The target is a DUF2017 family protein from Microbacteriaceae, or possibly one domain of it. Its binding site is mostly helical and mixes exposed hydrophobic side chains with charged ones.

Target sequence: MNLTTERLIKLRADAQLERDTFLEHRVRMGEDPSVAYDLVPQVDELVVLTLRDEMLEERGQLAEYELARLAASSGSADADVHRANADRVEFELLREIAESVPELTVAVWRSADRLDL

The starting design is a 68-residue minibinder: MEFLFRRFRFFSREDKERFEEFVEENGVDEEEAAEMFVRLWGRYGRVFPSDDRISQILDFLFFSLERR

Predicted starting complex, target first:
């Protein structure tokens, strides 16, 4: 992946809007602003998730990944298989992002930690 | 929508009704709303330590669609 500075700036701007929307919603629903602020992913964590989804889409795998995350939530024996497969795919993508975009290395590790990878 | 409810076997009856009522009352494209839920789940479903993640994702979905 070859990420330009202009592309990264745009990704960060979009991620900030996403973060602001989530914060506004949680506060509107009565959550303490300081708690809401700490629960929402940081801007660069959201950028990493967006890049993951773009890579999945470019490879024709996004729908399959999203369905696997749904299936992983079912609590059945099949759920464990789906979770393991989705985790493997996601881990490889996050590693590729960190290797390709050094500016995001810390955010990749924070994302992996938050998502229990 | 049928694939969403099949894949989420623990999708409570209440949550199903909430989703269906929102879509009907607000004239939202049901397929689009279901696709947005799937995306939001893939993106945020593991972010928050909460037992009621489906309901929270639905709240966020409805909030987002109402602001359109």
């Amino acid at each position: 992946m070859n990420l330009t500075t202009e592309r990264l700036i745009k990704l960060r701007a979009d991620a900030q809007l996403e973060r602001d929307t989530f914060l506004e919603h949680r506060v509107r629903m009565g959550e303490d602003p300081s708690v809401a602020y700490d629960l929402v992913p940081q801007v660069d964590e959201l950028v990493v998730l967006t890049l993951r989804d773009e890579m999945l889409e470019e490879r024709g795998q996004l729908a399959e990944y999203e369905l696997a995350r749904l299936a992983a939530s079912s609590g059945s024996a099949d759920a464990d298989v789906h979770r393991a497969n989705a985790d493997r795919v996601e881990f490889e993508l996050l590693r590729e992002i960190a290797e390709s975009v050094p500016e995001l290395t810390v955010a990749v590790w924070r994302s992996a930690d938050r998502l229990d990878l | 929508m049928e694939f969403l409810f099949r894949r989420f076997r623990f999708f409570s009856r209440e949550d199903k009704e909430r989703f269906e009522e929102f879509v009907e009352e607000n004239g939202v494209d049901e397929e689009e709303a279901a696709e947005m839920f799937v995306r939001l789940w893939g993106r945020y479903g593991r972010v928050f330590p909460s037992d009621d993640r489906i309901s929270q994702i639905l709240d966020f979905l409805f909030f987002s669609l109402e602001r359109r």

None of these binders has been made or tested, so all structures and effects on binding are computed predictions.

At the start, the binder's helix 2 lies across the site, with Trp41 against target Leu70, Arg43 between target Glu18 and Asp53, and Arg46 paired with target Glu90. Helix 3 rests near target Thr21, Phe22 and His25, while the N-terminal loop reaches Leu67 and Leu70. Every mutation is made in the binder and compared with the baseline, the best design so far.

Step 1 is Val47Gly, in helix 2, and computed binding goes down. Valine packs against target Pro41 and Arg114, whereas glycine only grazes Leu39. Removing the side chain probably costs packing, and glycine may also loosen the helix. The baseline stays.

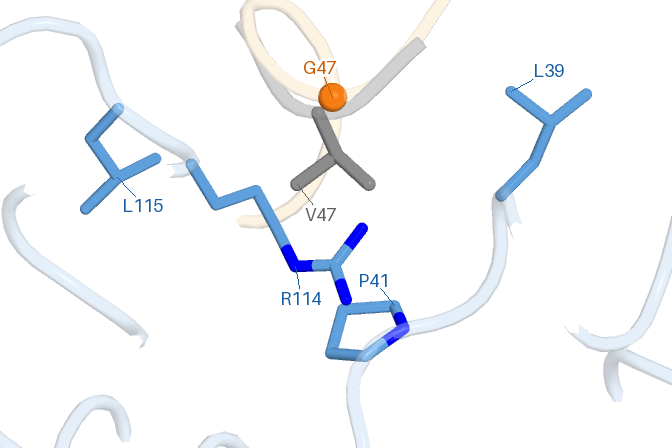
Val47Gly near target Leu39, Pro41, Arg114 and Leu115, with the old side chain gray, the new one orange and target residues blue. Here and below, any dashes link polar atoms that lie close in one sampled model; the text counts only contacts that most of the models share.

Step 2, Phe8Tyr in the N-terminal loop, makes predicted binding stronger. Phenylalanine lies against target Leu70, but the more polar tyrosine has no lasting target contact. Binder Phe10 now covers Leu70, while binder Phe48 and Asp59 reach target Arg26 and Met29. The benefit may come from this resettling, since Tyr8's own contacts do not explain it. Phe8Tyr enters the baseline.

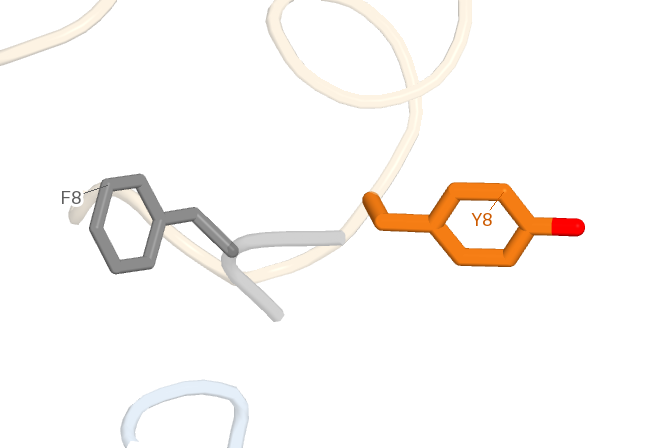
Phe8Tyr, with the old binder laid onto the new pose and no target residue close enough to draw.

With Asp59Ser in helix 3, step 3 sends computed binding sharply down. Aspartate rests against target Met29, and the shorter serine merely brushes His25. Binder Phe48 and Phe60 also lose their packing on target Arg26 and His25, suggesting that this side of the interface shifts. Asp59 stays.

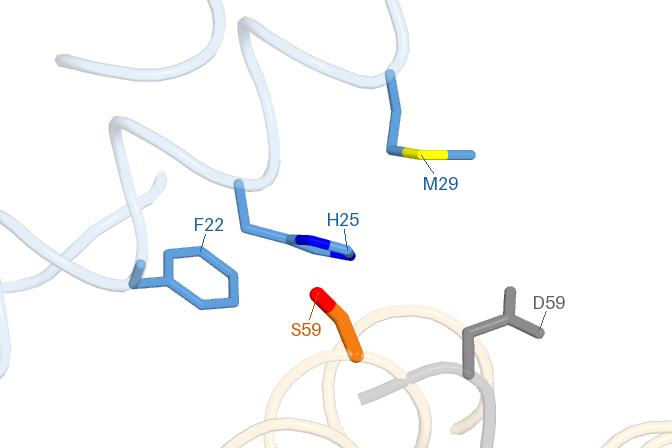
Asp59Ser beside target Phe22, His25 and Met29.

Step 4 combines Gly42Asn + Arg43Tyr in helix 2 with Phe63Met + Arg67Phe in helix 3, and the variant is far inferior by the score. No reliable bound arrangement emerges, so its contacts are unknown. The mutations remove Arg43's salt bridges to target Glu18 and Asp53, Arg67's bridge to Glu24, and the ring that position 63 lays on His25. Any of these could matter, as could added bulk at 42. The set is dropped.

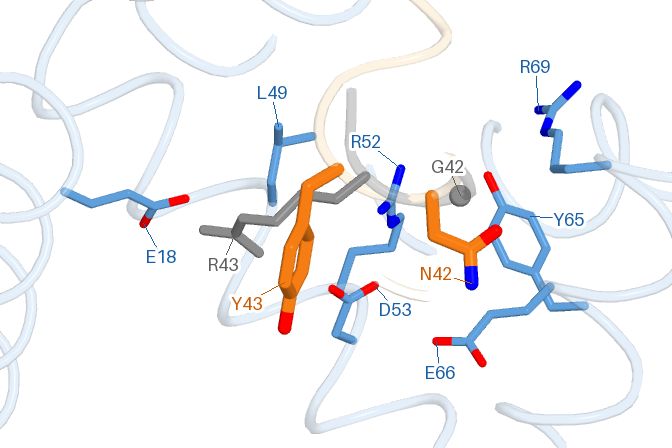
Arg43Tyr and Gly42Asn, laid onto the earlier design's pose, near target Glu18, Arg52, Asp53 and Tyr65.

In step 5, the loop mutation Phe10Leu leaves predicted binding about the same. Leucine keeps phenylalanine's contact with target Leu70 and also touches Ser73. A nonpolar side chain apparently serves here without needing a ring. The baseline retains Phe10.

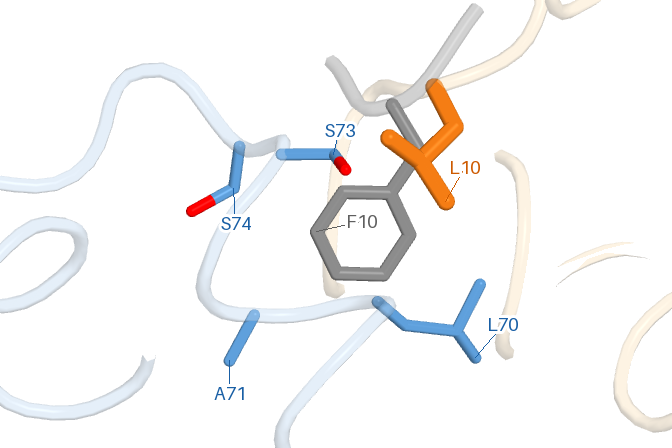
Phe10Leu by target Leu70, Ala71, Ser73 and Ser74.

Step 6 makes Arg46Met in helix 2, and predicted binding is weaker. Arginine sits close to the like charges of target Arg52 and Arg69, but it forms a salt bridge with Glu90 and a hydrogen bond to Tyr65. Methionine gives up both, packing against Arg69 and Arg114 and making a backbone hydrogen bond with the latter. The lost polar interactions seem to outweigh any relief from repulsion, and Arg46 stays.

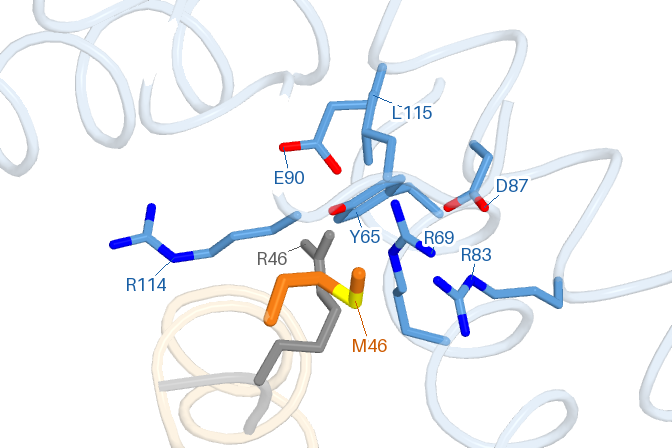
Arg46Met among target Tyr65, Arg69, Glu90, Arg114 and Leu115.

Step 7 joins Met1Glu at the N-terminus to Val38Ala + Gly42Asp + Tyr44His in helix 2. Computed binding goes down steeply, although the new contacts look reasonable. Asp42 forms salt bridges with target Arg52 and Arg69, His44 preserves the hydrogen bond to Glu18, Ala38 still touches Glu66, and position 1 remains out of contact. However, Asp42 also approaches the negative Asp53, and binder Arg46 loses its bond to target Tyr65. No single mutation can be blamed, and none is kept.

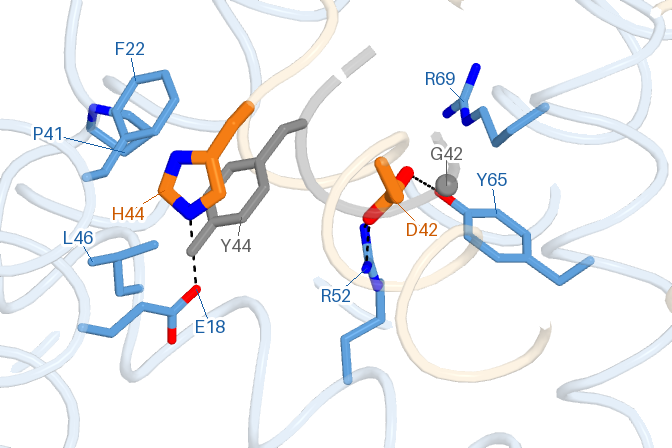
Tyr44His and Gly42Asp with target Glu18, Phe22, Arg52, Tyr65 and Arg69.

For step 8, Arg9Lys + Phe37Leu + Arg46Tyr + Phe63Asp, predicted binding is much weaker. Loop position 9 and helix 2 position 37 have little or no target contact before or after. Tyr46 packs against target Arg114 and Leu115 but lacks the Glu90 salt bridge. Asp63 trades aromatic packing on Glu24, His25 and Arg28 for a salt bridge to Arg28. These two exchanges are plausible causes, though the step cannot separate them. The baseline is unchanged.

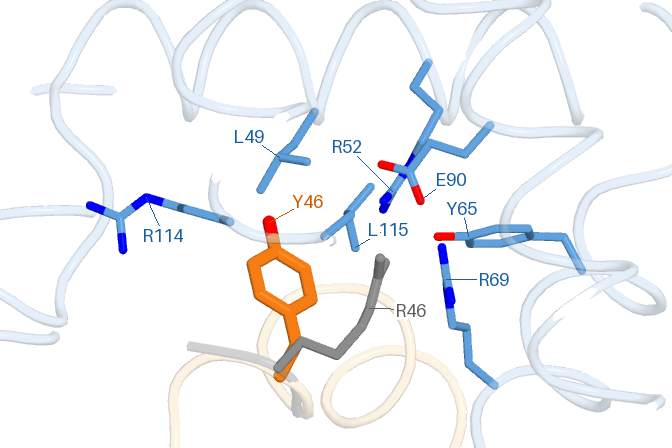
Arg46Tyr near target Arg52, Arg69, Glu90, Arg114 and Leu115.

Step 9, Trp41Phe in helix 2, is superior by the score. Phenylalanine keeps tryptophan's packing against target Arg69, Leu70 and Ser73, though it cannot donate the hydrogen bond to Arg69's backbone. Nearby, binder Arg39 gains a salt bridge to target Glu66. The smaller ring may fit more easily, and the hydrogen bond appears dispensable. Trp41Phe joins Phe8Tyr in the baseline.

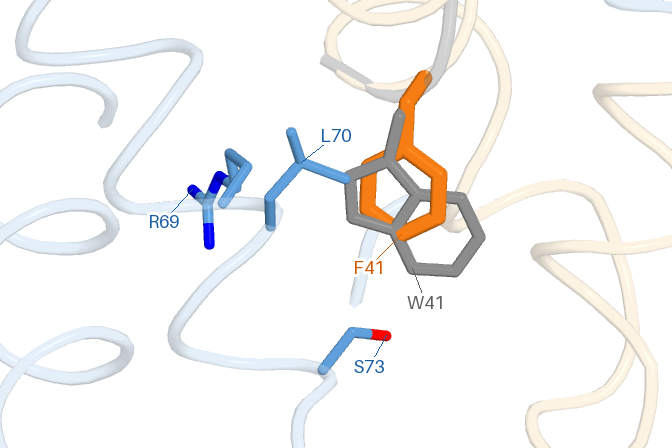
Trp41Phe against target Arg69, Leu70 and Ser73.

Step 10 brings Arg43Lys to helix 2, and computed binding hardly moves. Lysine loses the salt bridge to target Asp53 and the hydrogen bond to Leu46's backbone. It retains the Glu18 bridge, the Thr50 hydrogen bond and packing on Leu49. Either long, positive side chain seems to suit this acidic spot. Arg43 remains.

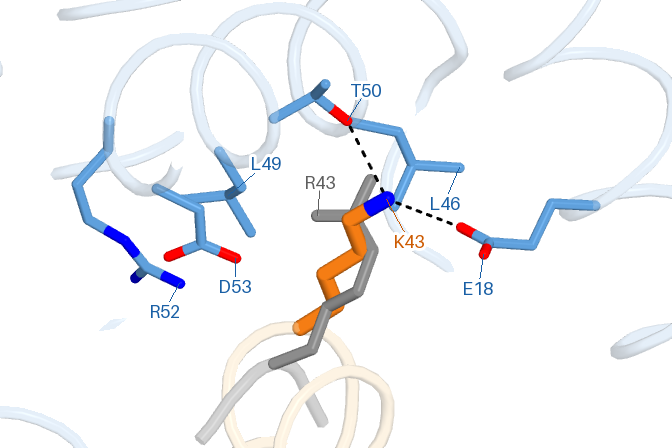
Arg43Lys among target Glu18, Leu46, Leu49, Thr50 and Asp53.

At step 11, Ile54Leu in helix 3 makes predicted binding far weaker. Both isomers only skim target Leu70, so their direct contacts do not explain the drop. Binder Tyr44 and Val47 lose contact with target Leu46 and Leu39, hinting that the altered branching disturbs how the binder's helices sit. Ile54 is retained.

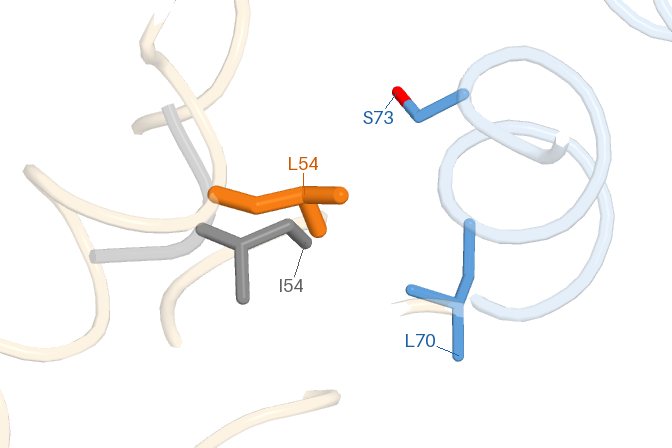
Ile54Leu near target Leu70 and Ser73.

Step 12 is Arg39Glu + Tyr44Glu + Phe48Ser + Ile54Met, spanning helix 2, the following loop and helix 3. Computed binding goes far down, and the complex cannot be modelled with confidence. In the baseline, Arg39 pairs with target Glu66, Tyr44 hydrogen-bonds to Glu18, and both Tyr44 and Phe48 pack on Phe22. Putting acids near acids while removing two rings is a likely problem, and the sensitive position 54 changes too. All four are discarded.

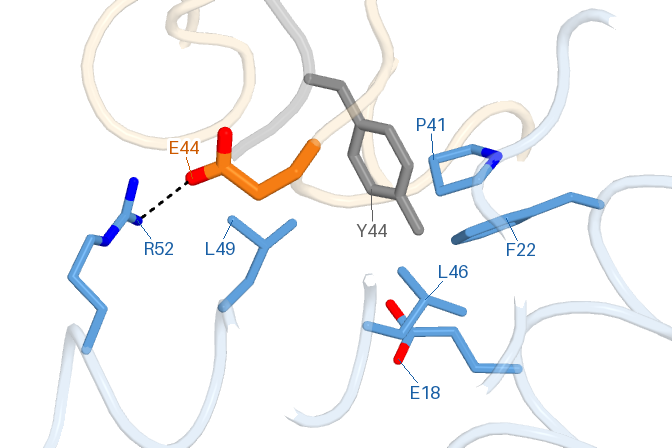
Tyr44Glu with target Glu18, Phe22, Pro41 and Leu46.

Step 13 makes Tyr44Phe in helix 2, and the variant is about level by the score. Without the hydroxyl, the hydrogen bond to target Glu18 disappears, but the ring still packs against Glu18, Phe22 and Leu46 and adds Pro41. Binder Arg39 switches its salt bridge from target Glu66 to Glu18, which may compensate. The baseline keeps Tyr44.

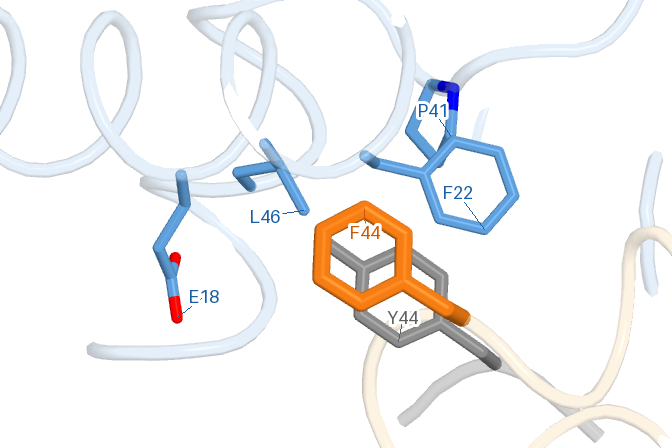
Tyr44Phe against target Glu18, Phe22, Pro41 and Leu46.

With Phe10Tyr + Val38Phe + Ser50Pro + Phe63Tyr in step 14, computed binding goes up. In the loop, Tyr10 extends its contact from target Leu70 to Ala71 and Ser74. In helix 2, Phe38 reaches Leu70 as well as Glu66. In helix 3, Pro50 meets Ser73 where serine had no stable contact, and Tyr63 keeps its ring packing while adding a hydrogen bond to Glu24. Binder Arg39 also moves from target Glu66 to Glu18. Fuller coverage around Leu70 and the new hydrogen bond may both help, but no mutation can be credited alone. All four enter the baseline.

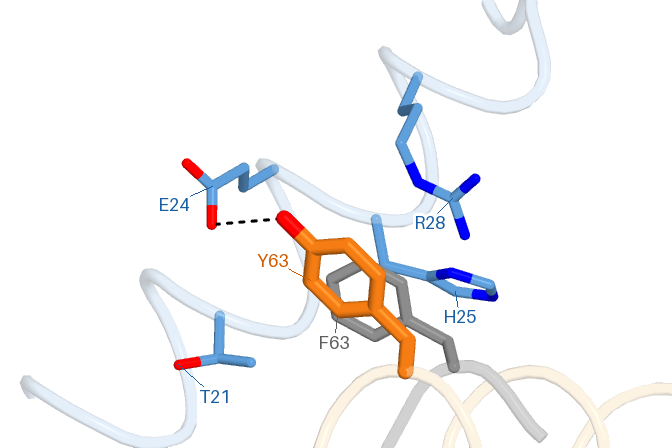
Phe63Tyr beside target Thr21, Glu24, His25 and Arg28.

Step 15, Arg46His in helix 2, is inferior by the score. Histidine turns toward target Pro41 and hydrogen-bonds to Arg114 and the backbone of Leu39. Shorter and mostly uncharged, it loses arginine's salt bridge to Glu90, as methionine and tyrosine do. That shared loss suggests the bridge matters, and Arg46 stays.

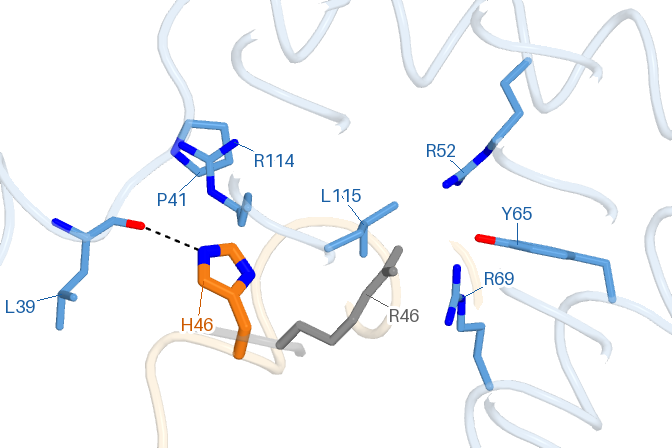
Arg46His near target Leu39, Pro41, Arg69 and Arg114.

Step 16 repeats Tyr44Phe on the updated baseline, and predicted binding is weaker. The ring keeps its packing partners and again loses the hydrogen bond to target Glu18. This time binder Arg39 already pairs with Glu18, so that compensation may be used up. Binder Arg46 also loses packing on target Arg69 and Leu115. A mutation's effect can depend on its neighbors, and Tyr44 is kept.

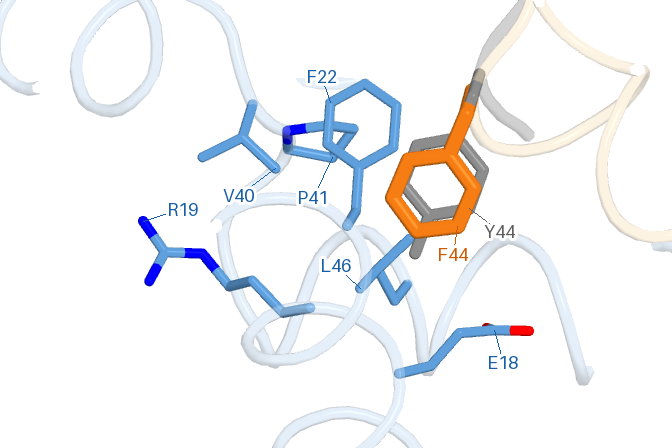
Tyr44Phe with target Glu18, Arg19, Phe22, Val40, Pro41 and Leu46.

The best design overall comes from step 14 and carries Phe8Tyr + Phe10Tyr + Val38Phe + Trp41Phe + Ser50Pro + Phe63Tyr. Its predicted binding is far stronger than the starting design's, and its interface is modelled with confidence.

Final sequence: MEFLFRRYRYFSREDKERFEEFVEENGVDEEEAAEMFFRLFGRYGRVFPPDDRISQILDFLFYSLERR

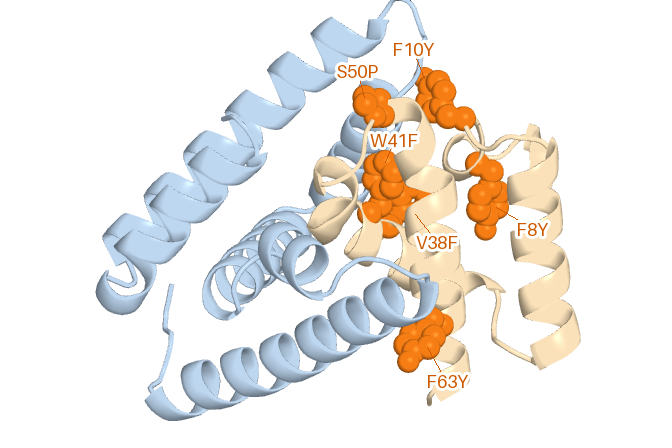
The whole final complex, with the target pale blue, the binder pale orange and the side chains that differ from the start as orange spheres.

For this target, the predictions favor hydrophobic cover over Leu70, supplied by binder Tyr10, Phe38 and Phe41, with phenylalanine preferred to tryptophan at 41 and tyrosine to phenylalanine at nearby position 8. They also favor aromatic rings at binder positions 44, 48, 60 and 63 along the target helix bearing Phe22 and His25. The hydroxyls of Tyr44 and Tyr63 meet target Glu18 and Glu24, though only the first is examined alone.

The preferred charges are arginine or lysine at binder position 43, facing target Glu18, and arginine at 46, reaching Glu90 despite positive neighbors. Binder Val47, Ile54 and Asp59 are best preserved, modest as their contacts look. The predictions discourage trimming 47 or 59 and swapping in leucine at 54. More tentatively, because the evidence comes from combined mutations, they discourage replacing Gly42, removing the rings at 48 or 63, and placing acids near target Glu18.